# Tuning a minibinder against a winged helix protein

The target is a winged helix DNA-binding domain-containing protein from Bacillota: MIKGRETFKIFESNIRLKMVAGLSKSNLTYNQLRELCNCSDGNIATHTKKLVSAGFIDVKKEFVNNKPKTTYNLTEYGQKEFKEYIKFLKKIIEETEK

The starting design is an 80-residue minibinder with three helices: SARLRYLIRQARRFIRLIRLFDLPGGAFQYFLAANDPDNEGPPDEEAVARFEKKLAEFNAQDAKDEAEAAELKKEDEEEQ

The predicted pose of the binder on its target:
Amino acid sequence: MIKGRETFKIFESNIRLKMVAGLSKSNLTYNQLRELCNCSDGNIATHTKKLVSAGFIDVKKEFVNNKPKTTYNLTEYGQKEFKEYIKFLKKIIEETEK
Amino acid sequence: SARLRYLIRQARRFIRLIRLFDLPGGAFQYFLAANDPDNEGPPDEEAVARFEKKLAEFNAQDAKDEAEAAELKKEDEEEQ
Repeated sequence: MIKGRETFKIFESNIRLKMVAGLSKSNLTYNQLRELCNCSDGNIATHTKKLVSAGFIDVKKEFVNNKPKTTYNLTEYGQKEFKEYIKFLKKIIEETEK
Repeated sequence: SARLRYLIRQARRFIRLIRLFDLPGGAFQYFLAANDPDNEGPPDEEAVARFEKKLAEFNAQDAKDEAEAAELKKEDEEEQ
């Protein structure tokens, strides 16, 4: 019987999985997340709020060239939990190959 | 069990996602640069197009699988 961590519920959303996977490679702006996830402004707001509340990501709001710019980064905790999720999925694949 | 089938599907989806981000030639990085108006680096339209094509293919497959994944998730919750 294979059991996951409570935090893995964060990755059950396909949108949140894409967000975290992208953030594991690079800090991303709001526009980069939207284009990567092919999602609405409402979807971005909902899912980033869940990620912030879980402690997976941080949000930085600043002005660049007199325009607002929002940037997201994966926290150390978020990176750790994502790596644990990868290990968990890898174990599942290995069990099905036996 | 519904739980195992759901998790296998999630693992396969994750593998497809990793392959997308690891496309050769830095395609993902050029896609990101193209979507940052403050980026000063030179664009690579072929790399961006390559990533965008693969992203669209991933999203299309994901949409096909979503109803099946949601059904398996419901069955998993009922088994608990």

The site is mostly helical. Binder helix 1 lies along a hydrophobic stretch formed by target F82, I86, F88, L89, I92 and I93, and also meets target N14, K18, A21 and K25. Helix 2 covers target L28, Q32, E35 and L36, and the following loop reaches target K69. Helix 3 touches target L36, K18, N14 and E12.

All structures here are predicted, and every statement about binding rests on computed assessments of their interfaces rather than on measurement. Each variant is made from, and compared with, the best design so far, called the working design.

## 1. L to F at position 32

Changing L to F at position 32 is predicted to destabilize the complex severely. In helix 2, the leucine rests against target L28 and Q32, with a backbone hydrogen bond to Q32. The variant has no reliable docking arrangement, so a poor fit for the larger, rigid ring is only an inference.

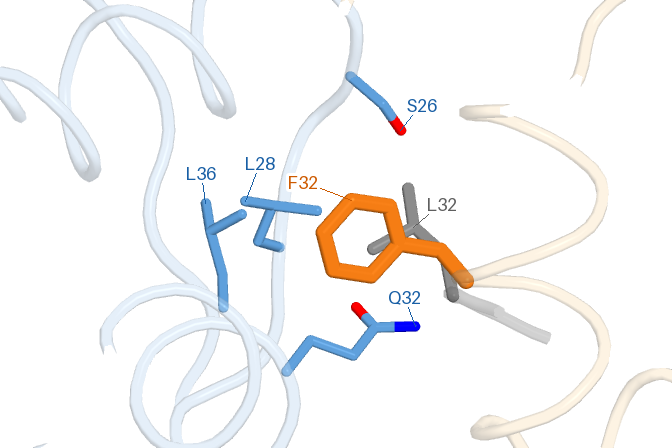
L to F at position 32 near target L28 and Q32, with the old side chain gray, the new one orange and target residues blue. Dashes in these pictures mark polar contacts in a single prediction; the description keeps to bonds found in a majority of the models.

## 2. A to D at position 11, F to W at position 58

With A to D at position 11 and F to W at position 58, predicted binding is much weaker. Both keep their neighbors: target L89 and I93 for position 11, target K18 for position 58. A carboxylate among hydrophobic side chains is probably costly, though the bulkier tryptophan could also contribute.

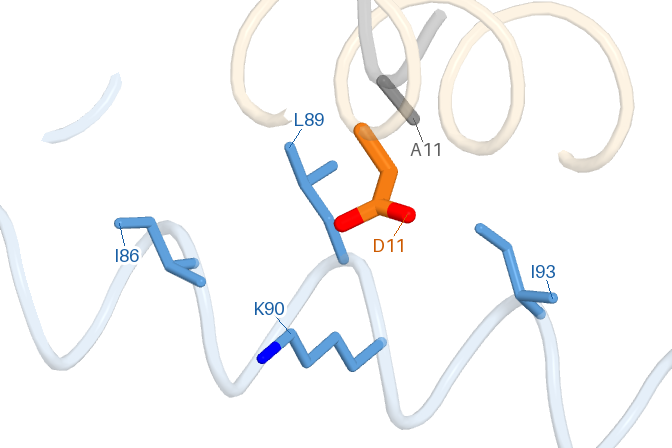
A to D at position 11, beside target L89 and I93.

## 3. F to Q at position 28

The substitution F to Q at position 28 is predicted to be highly damaging. The helix 2 ring lies against target K25, whose long hydrocarbon stem offers a nonpolar surface. Glutamine may cover it poorly, but the variant's placement is too uncertain to tell.

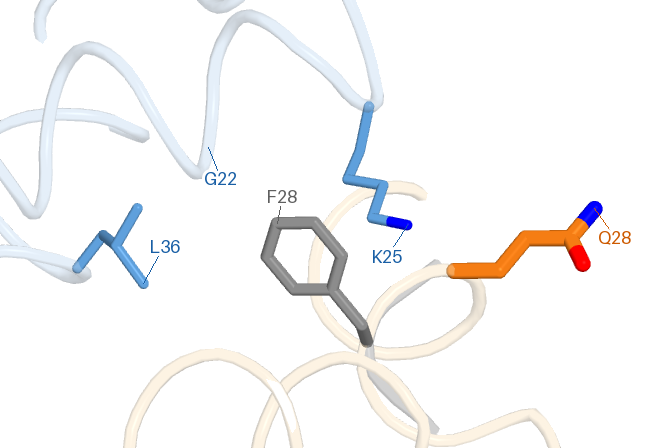
F to Q at position 28, overlaid on the working design's pose near target G22, K25 and L36.

## 4. F to W at position 14, N to Q at position 35

Combining F to W at position 14 with N to Q at position 35 is predicted to weaken binding. The tryptophan retains target F82, I86 and L89 and adds A21, while the glutamine still meets target Q32 and E35. Elsewhere, some contacts form, but binder I15 loses target I93 and binder D38 loses target V64. The larger side chains may shift the overall fit.

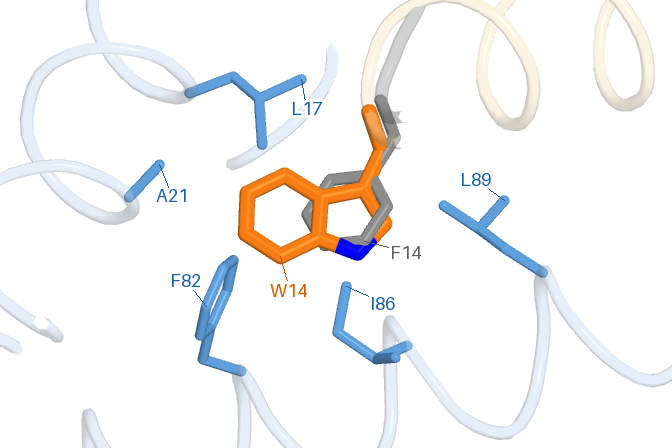
F to W at position 14, among target A21, F82, I86 and L89.

## 5. L to K at position 32, L to D at position 55

Predicted binding is far weaker after L to K at position 32 and L to D at position 55. Binder L32 covers target L28 and Q32, and binder L55 touches target L36. No dependable pose emerges, plausibly because two nonpolar contacts give way to charges that prefer water.

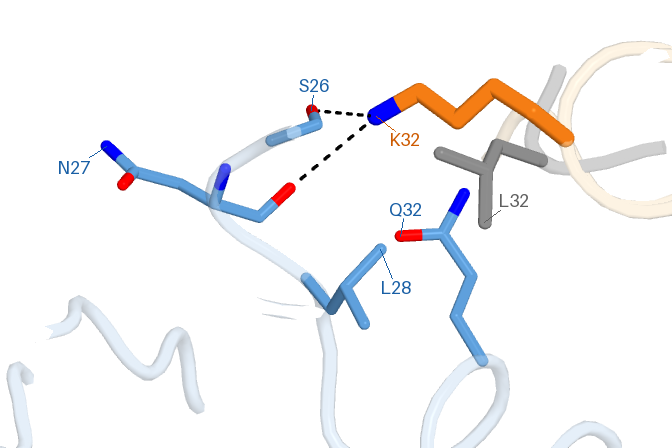
L to K at position 32, near target L28 and Q32.

## 6. R to D at position 13, F to V at position 51

Together, R to D at position 13 and F to V at position 51 are predicted to destabilize the complex greatly. The arginine hydrogen-bonds to target N14, and the helix 3 phenylalanine meets target L36. The variant cannot be placed reliably, and either the charge reversal or the lost bulk could be responsible.

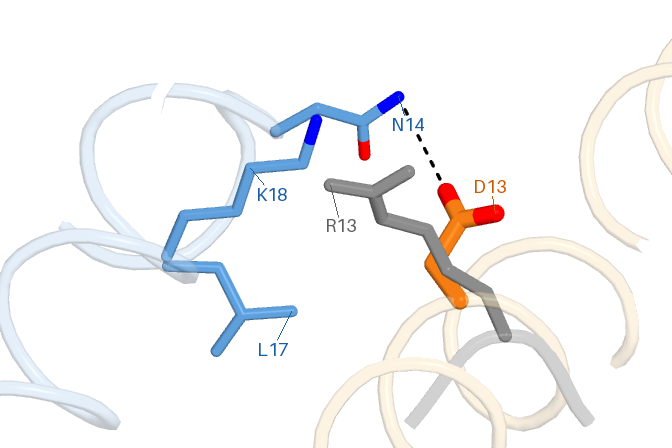
R to D at position 13, with target N14, L17 and K18.

## 7. I to R at position 8, F to K at position 31

Pairing I to R at position 8 with F to K at position 31 is predicted to weaken binding sharply. Binder I8 contacts target T96, while binder F31 lies over target E35 and L36. The new contacts are uncertain. Lysine could in principle pair with target E35, but would probably replace the ring's packing poorly.

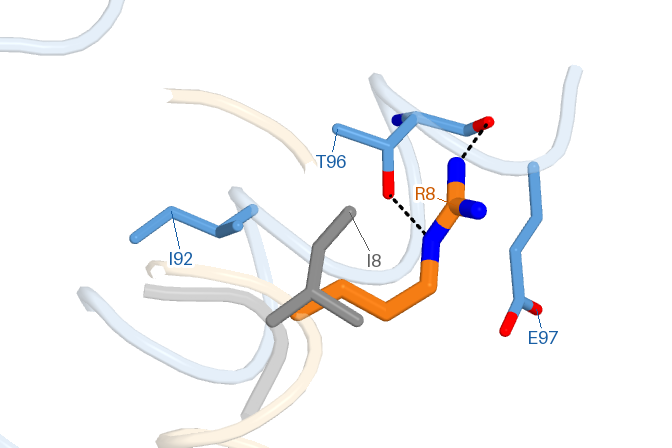
I to R at position 8, near target I92, T96 and E97.

## 8. I to V at position 15, F to V at position 31

The substitutions I to V at position 15 and F to V at position 31 are predicted to be very damaging. The original side chains reach target I93 and target E35 and L36, respectively. Both replacements stay hydrophobic, yet no convincing pose results, suggesting that reach matters at one or both positions.

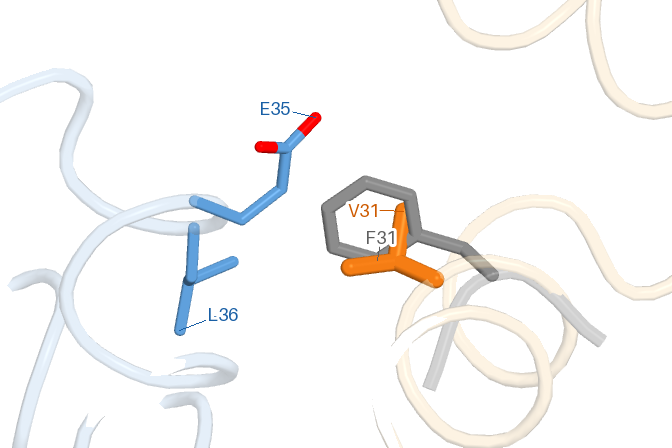
F to V at position 31, beside target E35 and L36.

## 9. L to M at position 7, D to Y at position 36

For L to M at position 7 plus D to Y at position 36, predicted binding is much weaker. Binder L7 sits against target F88 and I92, and loop residue D36 forms a salt bridge with target K69. Tyrosine cannot supply that charge, although without a trustworthy pose the cause stays open.

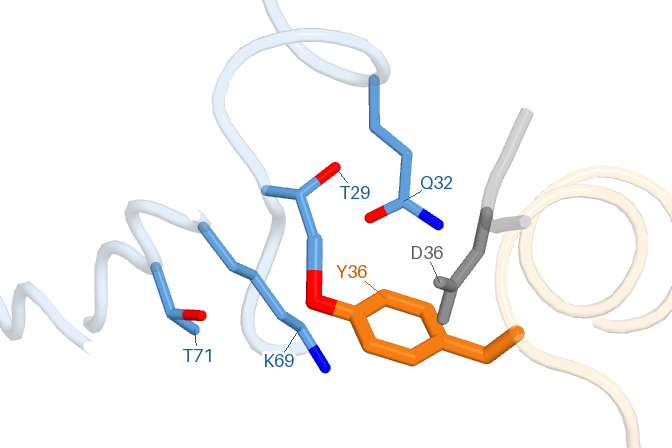
D to Y at position 36, near target T29, Q32 and K69.

## 10. F to V at position 31

On its own, F to V at position 31 is predicted to destabilize the complex severely. The ring's contacts with target E35 and L36 disappear, valine makes no consistent replacement, and binder N35 also loses target E35. Valine appears too short, and this substitution alone could account for variant 8.

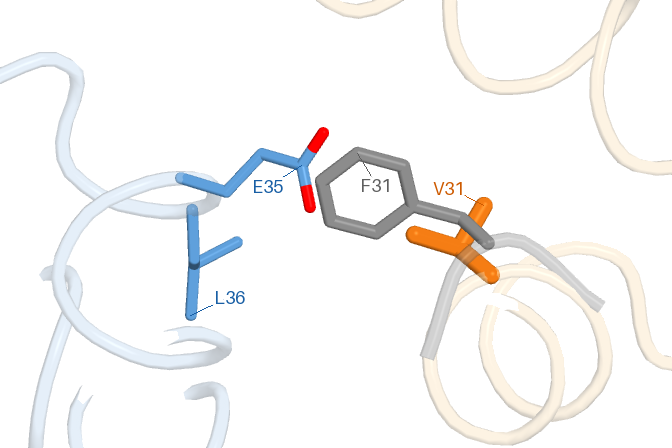
F to V at position 31, with target E35 and L36.

## 11. R to V at position 13

Changing R to V at position 13 is predicted to be tolerated, with no clear gain, so it is not kept. The hydrogen bond to target N14 goes, and valine only grazes target N14 and L17. That bond looks dispensable, which points to the new aspartate or the position 51 substitution in variant 6.

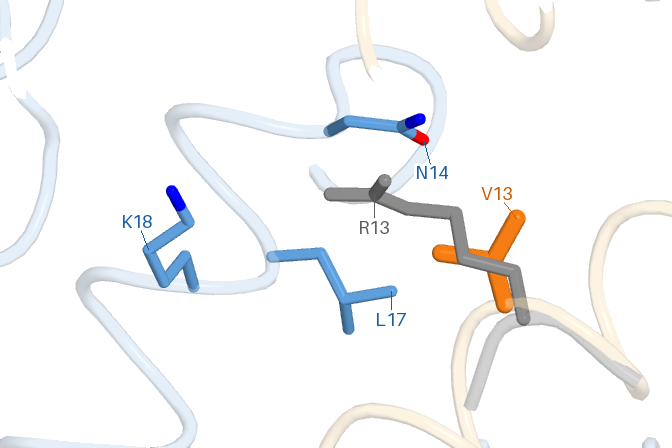
R to V at position 13, near target N14 and L17.

## 12. E to A at position 46

Predicted binding is essentially unchanged by E to A at position 46. Neither side chain makes lasting contact with the target from this part of helix 3, which fits the neutral result. The working design keeps its glutamate.

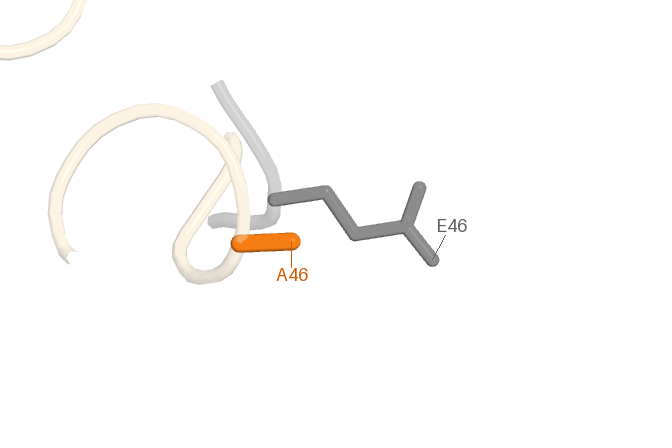
E to A at position 46, with no target residue close enough to draw.

## 13. F to L at position 51

The substitution F to L at position 51 is predicted to weaken binding greatly. Phenylalanine contacts target L36, whereas the leucine variant has no well-defined placement. The ring may fill space at the interface or brace the binder's own helices; its target contact hardly explains so large an effect.

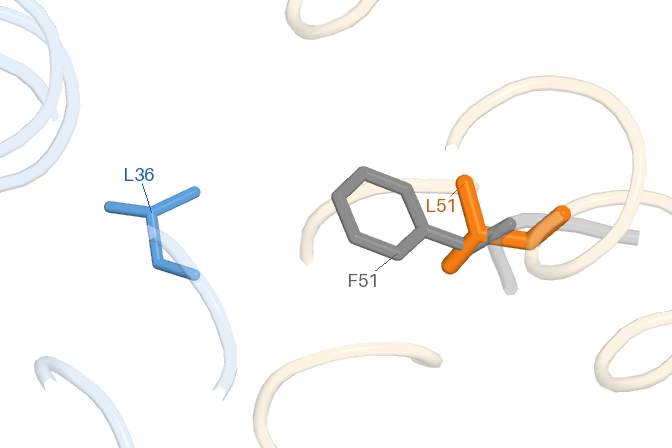
F to L at position 51, beside target L36.

## 14. F to L at position 21

With F to L at position 21, predicted binding is stronger, and this variant becomes the working design. The helix 1 ring touches target A21, G22, K25 and L36. Leucine keeps only A21 and K25, while binder F28 gains target L36. A smaller side chain may let neighboring residues settle more comfortably against the target.

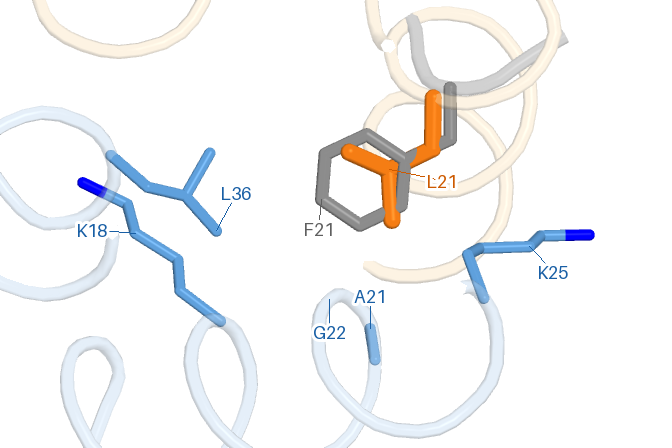
F to L at position 21, among target A21, G22, K25 and L36.

## 15. N to K at position 35

Changing N to K at position 35 is predicted to be neutral and is not carried forward. Lysine preserves the helix 2 contacts with target Q32 and E35 and adds a backbone hydrogen bond with target N31. Such bonds compete with water, which may explain the lack of benefit.

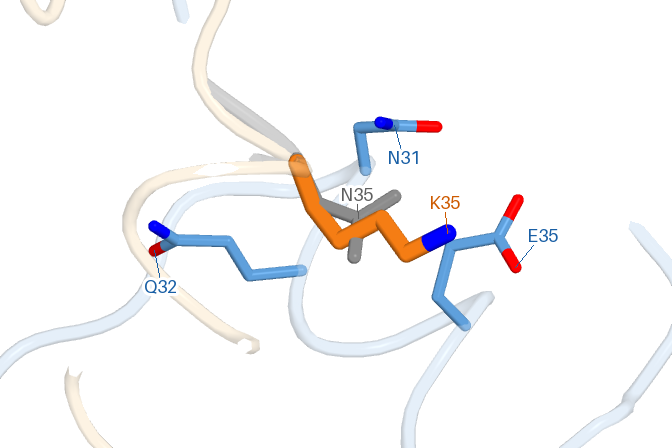
N to K at position 35, near target N31, Q32 and E35.

## 16. A to Y at position 11, R to F at position 13

Introducing A to Y at position 11 and R to F at position 13 is predicted to be advantageous, and both join L21 in the working design. Tyrosine keeps target L89 and I93 and adds K90. Phenylalanine trades the hydrogen bond to target N14 for packing across target N14, L17 and K18.

Nearby, binder R3 gains a salt bridge with target E12, binder Y6 meets the same glutamate, and binder L4 reaches target I2, although binder I8 and F14 lose some contacts. Broader coverage by helix 1 is a plausible explanation, but neither substitution can be credited alone.

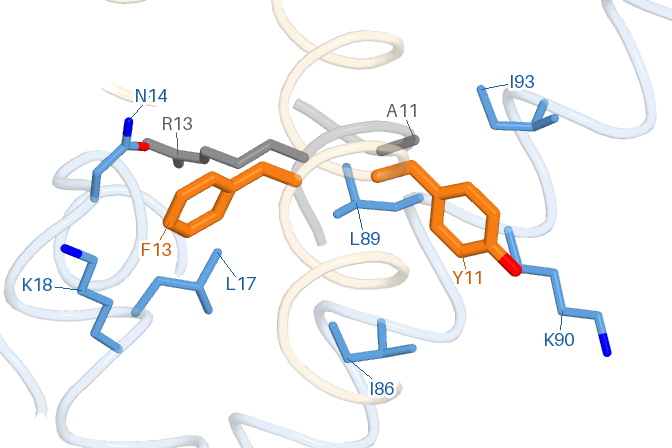
A to Y at position 11 and R to F at position 13, with target N14, L17, K18, L89, K90 and I93.

## 17. L to M at position 7

Predicted binding stays about the same after L to M at position 7, so leucine remains. Methionine holds target F88, L89 and I92 but loses I2, suggesting that either hydrophobic side chain serves. This casts suspicion on the tyrosine in variant 9, though the working design has since changed.

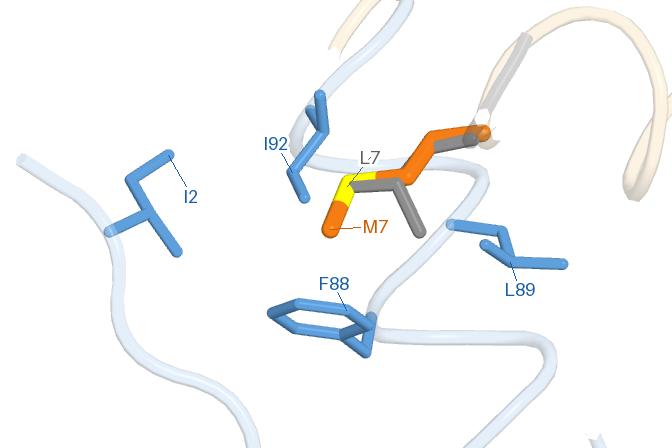
L to M at position 7, among target I2, F88, L89 and I92.

## 18. D to M at position 36, D to E at position 62

The pair D to M at position 36 and D to E at position 62 is predicted to be tolerated, but brings no clear gain and is not kept. Methionine gives up the salt bridge and only brushes target T29, Q32 and K69. Glutamate preserves the hydrogen bond to target N14 and the salt bridge with target K18. Unless the substitutions offset each other, position 36 does not need its charge, and variant 9 may instead reflect tyrosine's shape.

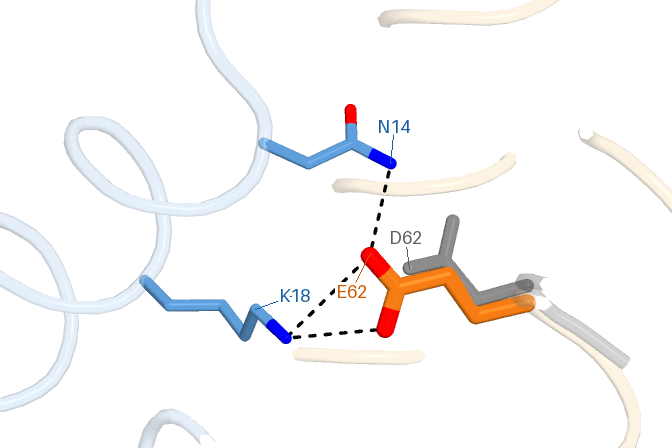
D to E at position 62, beside target N14 and K18.

## 19. I to K at position 8

Changing I to K at position 8 leaves predicted binding much as it is, and isoleucine stays. Both side chains contact target I93. Lysine can probably lay its stem there while keeping its charge in water.

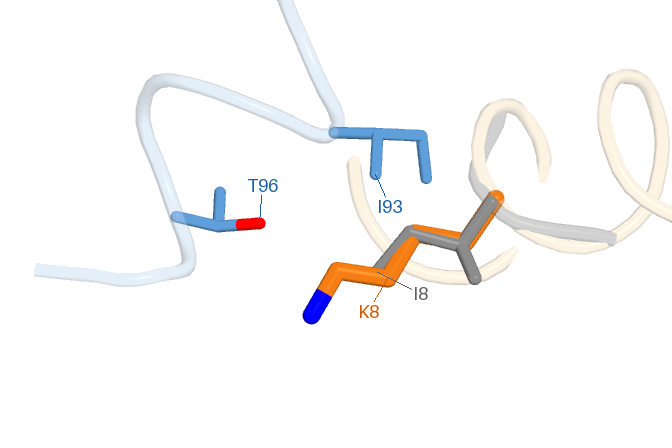
I to K at position 8, near target I93 and T96.

## The resulting design and what the target wants

The best design is variant 16, carrying A to Y at position 11, R to F at position 13 and F to L at position 21. Its predicted binding is much stronger than the starting design's, and its interface is modelled with confidence.

Final sequence: SARLRYLIRQYRFFIRLIRLLDLPGGAFQYFLAANDPDNEGPPDEEAVARFEKKLAEFNAQDAKDEAEAAELKKEDEEEQ

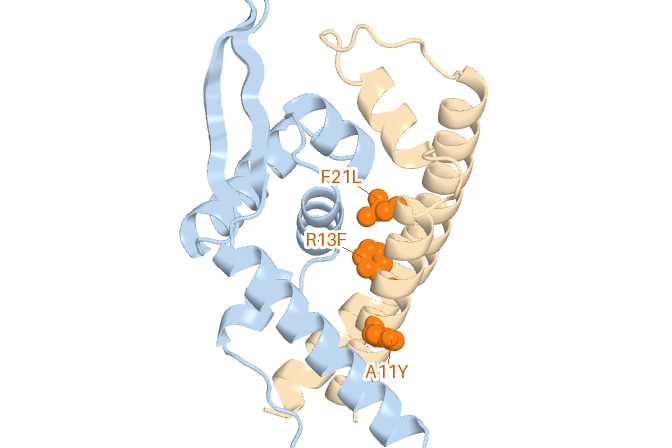
The final complex, with the target pale blue, the binder pale orange and the substituted side chains Y11, F13 and L21 as orange spheres.

The predictions favor a broad hydrophobic face on binder helix 1. That means leucine or methionine at position 7 against target F88, L89 and I92, the aromatic pair Y11 and F13, and F14 against target F82 and I86. Size needs to suit the spot, since leucine is preferred to phenylalanine at position 21, beside target A21 and K25.

Around target K25, L28 and L36, they favor keeping binder F28, F31, F51 and L32. A single substitution at each is predicted to be highly damaging, so avoid shrinking these rings, making them polar or enlarging the leucine. Aspartate at binder positions 11, 13 or 55, tryptophan at 14 or 58 and tyrosine at 36 also deserve caution, though that evidence comes only from paired substitutions.

Binder positions 8, 35, 46 and 62 look more forgiving, and position 36 accepts methionine alongside E62. Overall, the predictions favor well-fitted nonpolar packing over simply adding contacts or hydrogen bonds.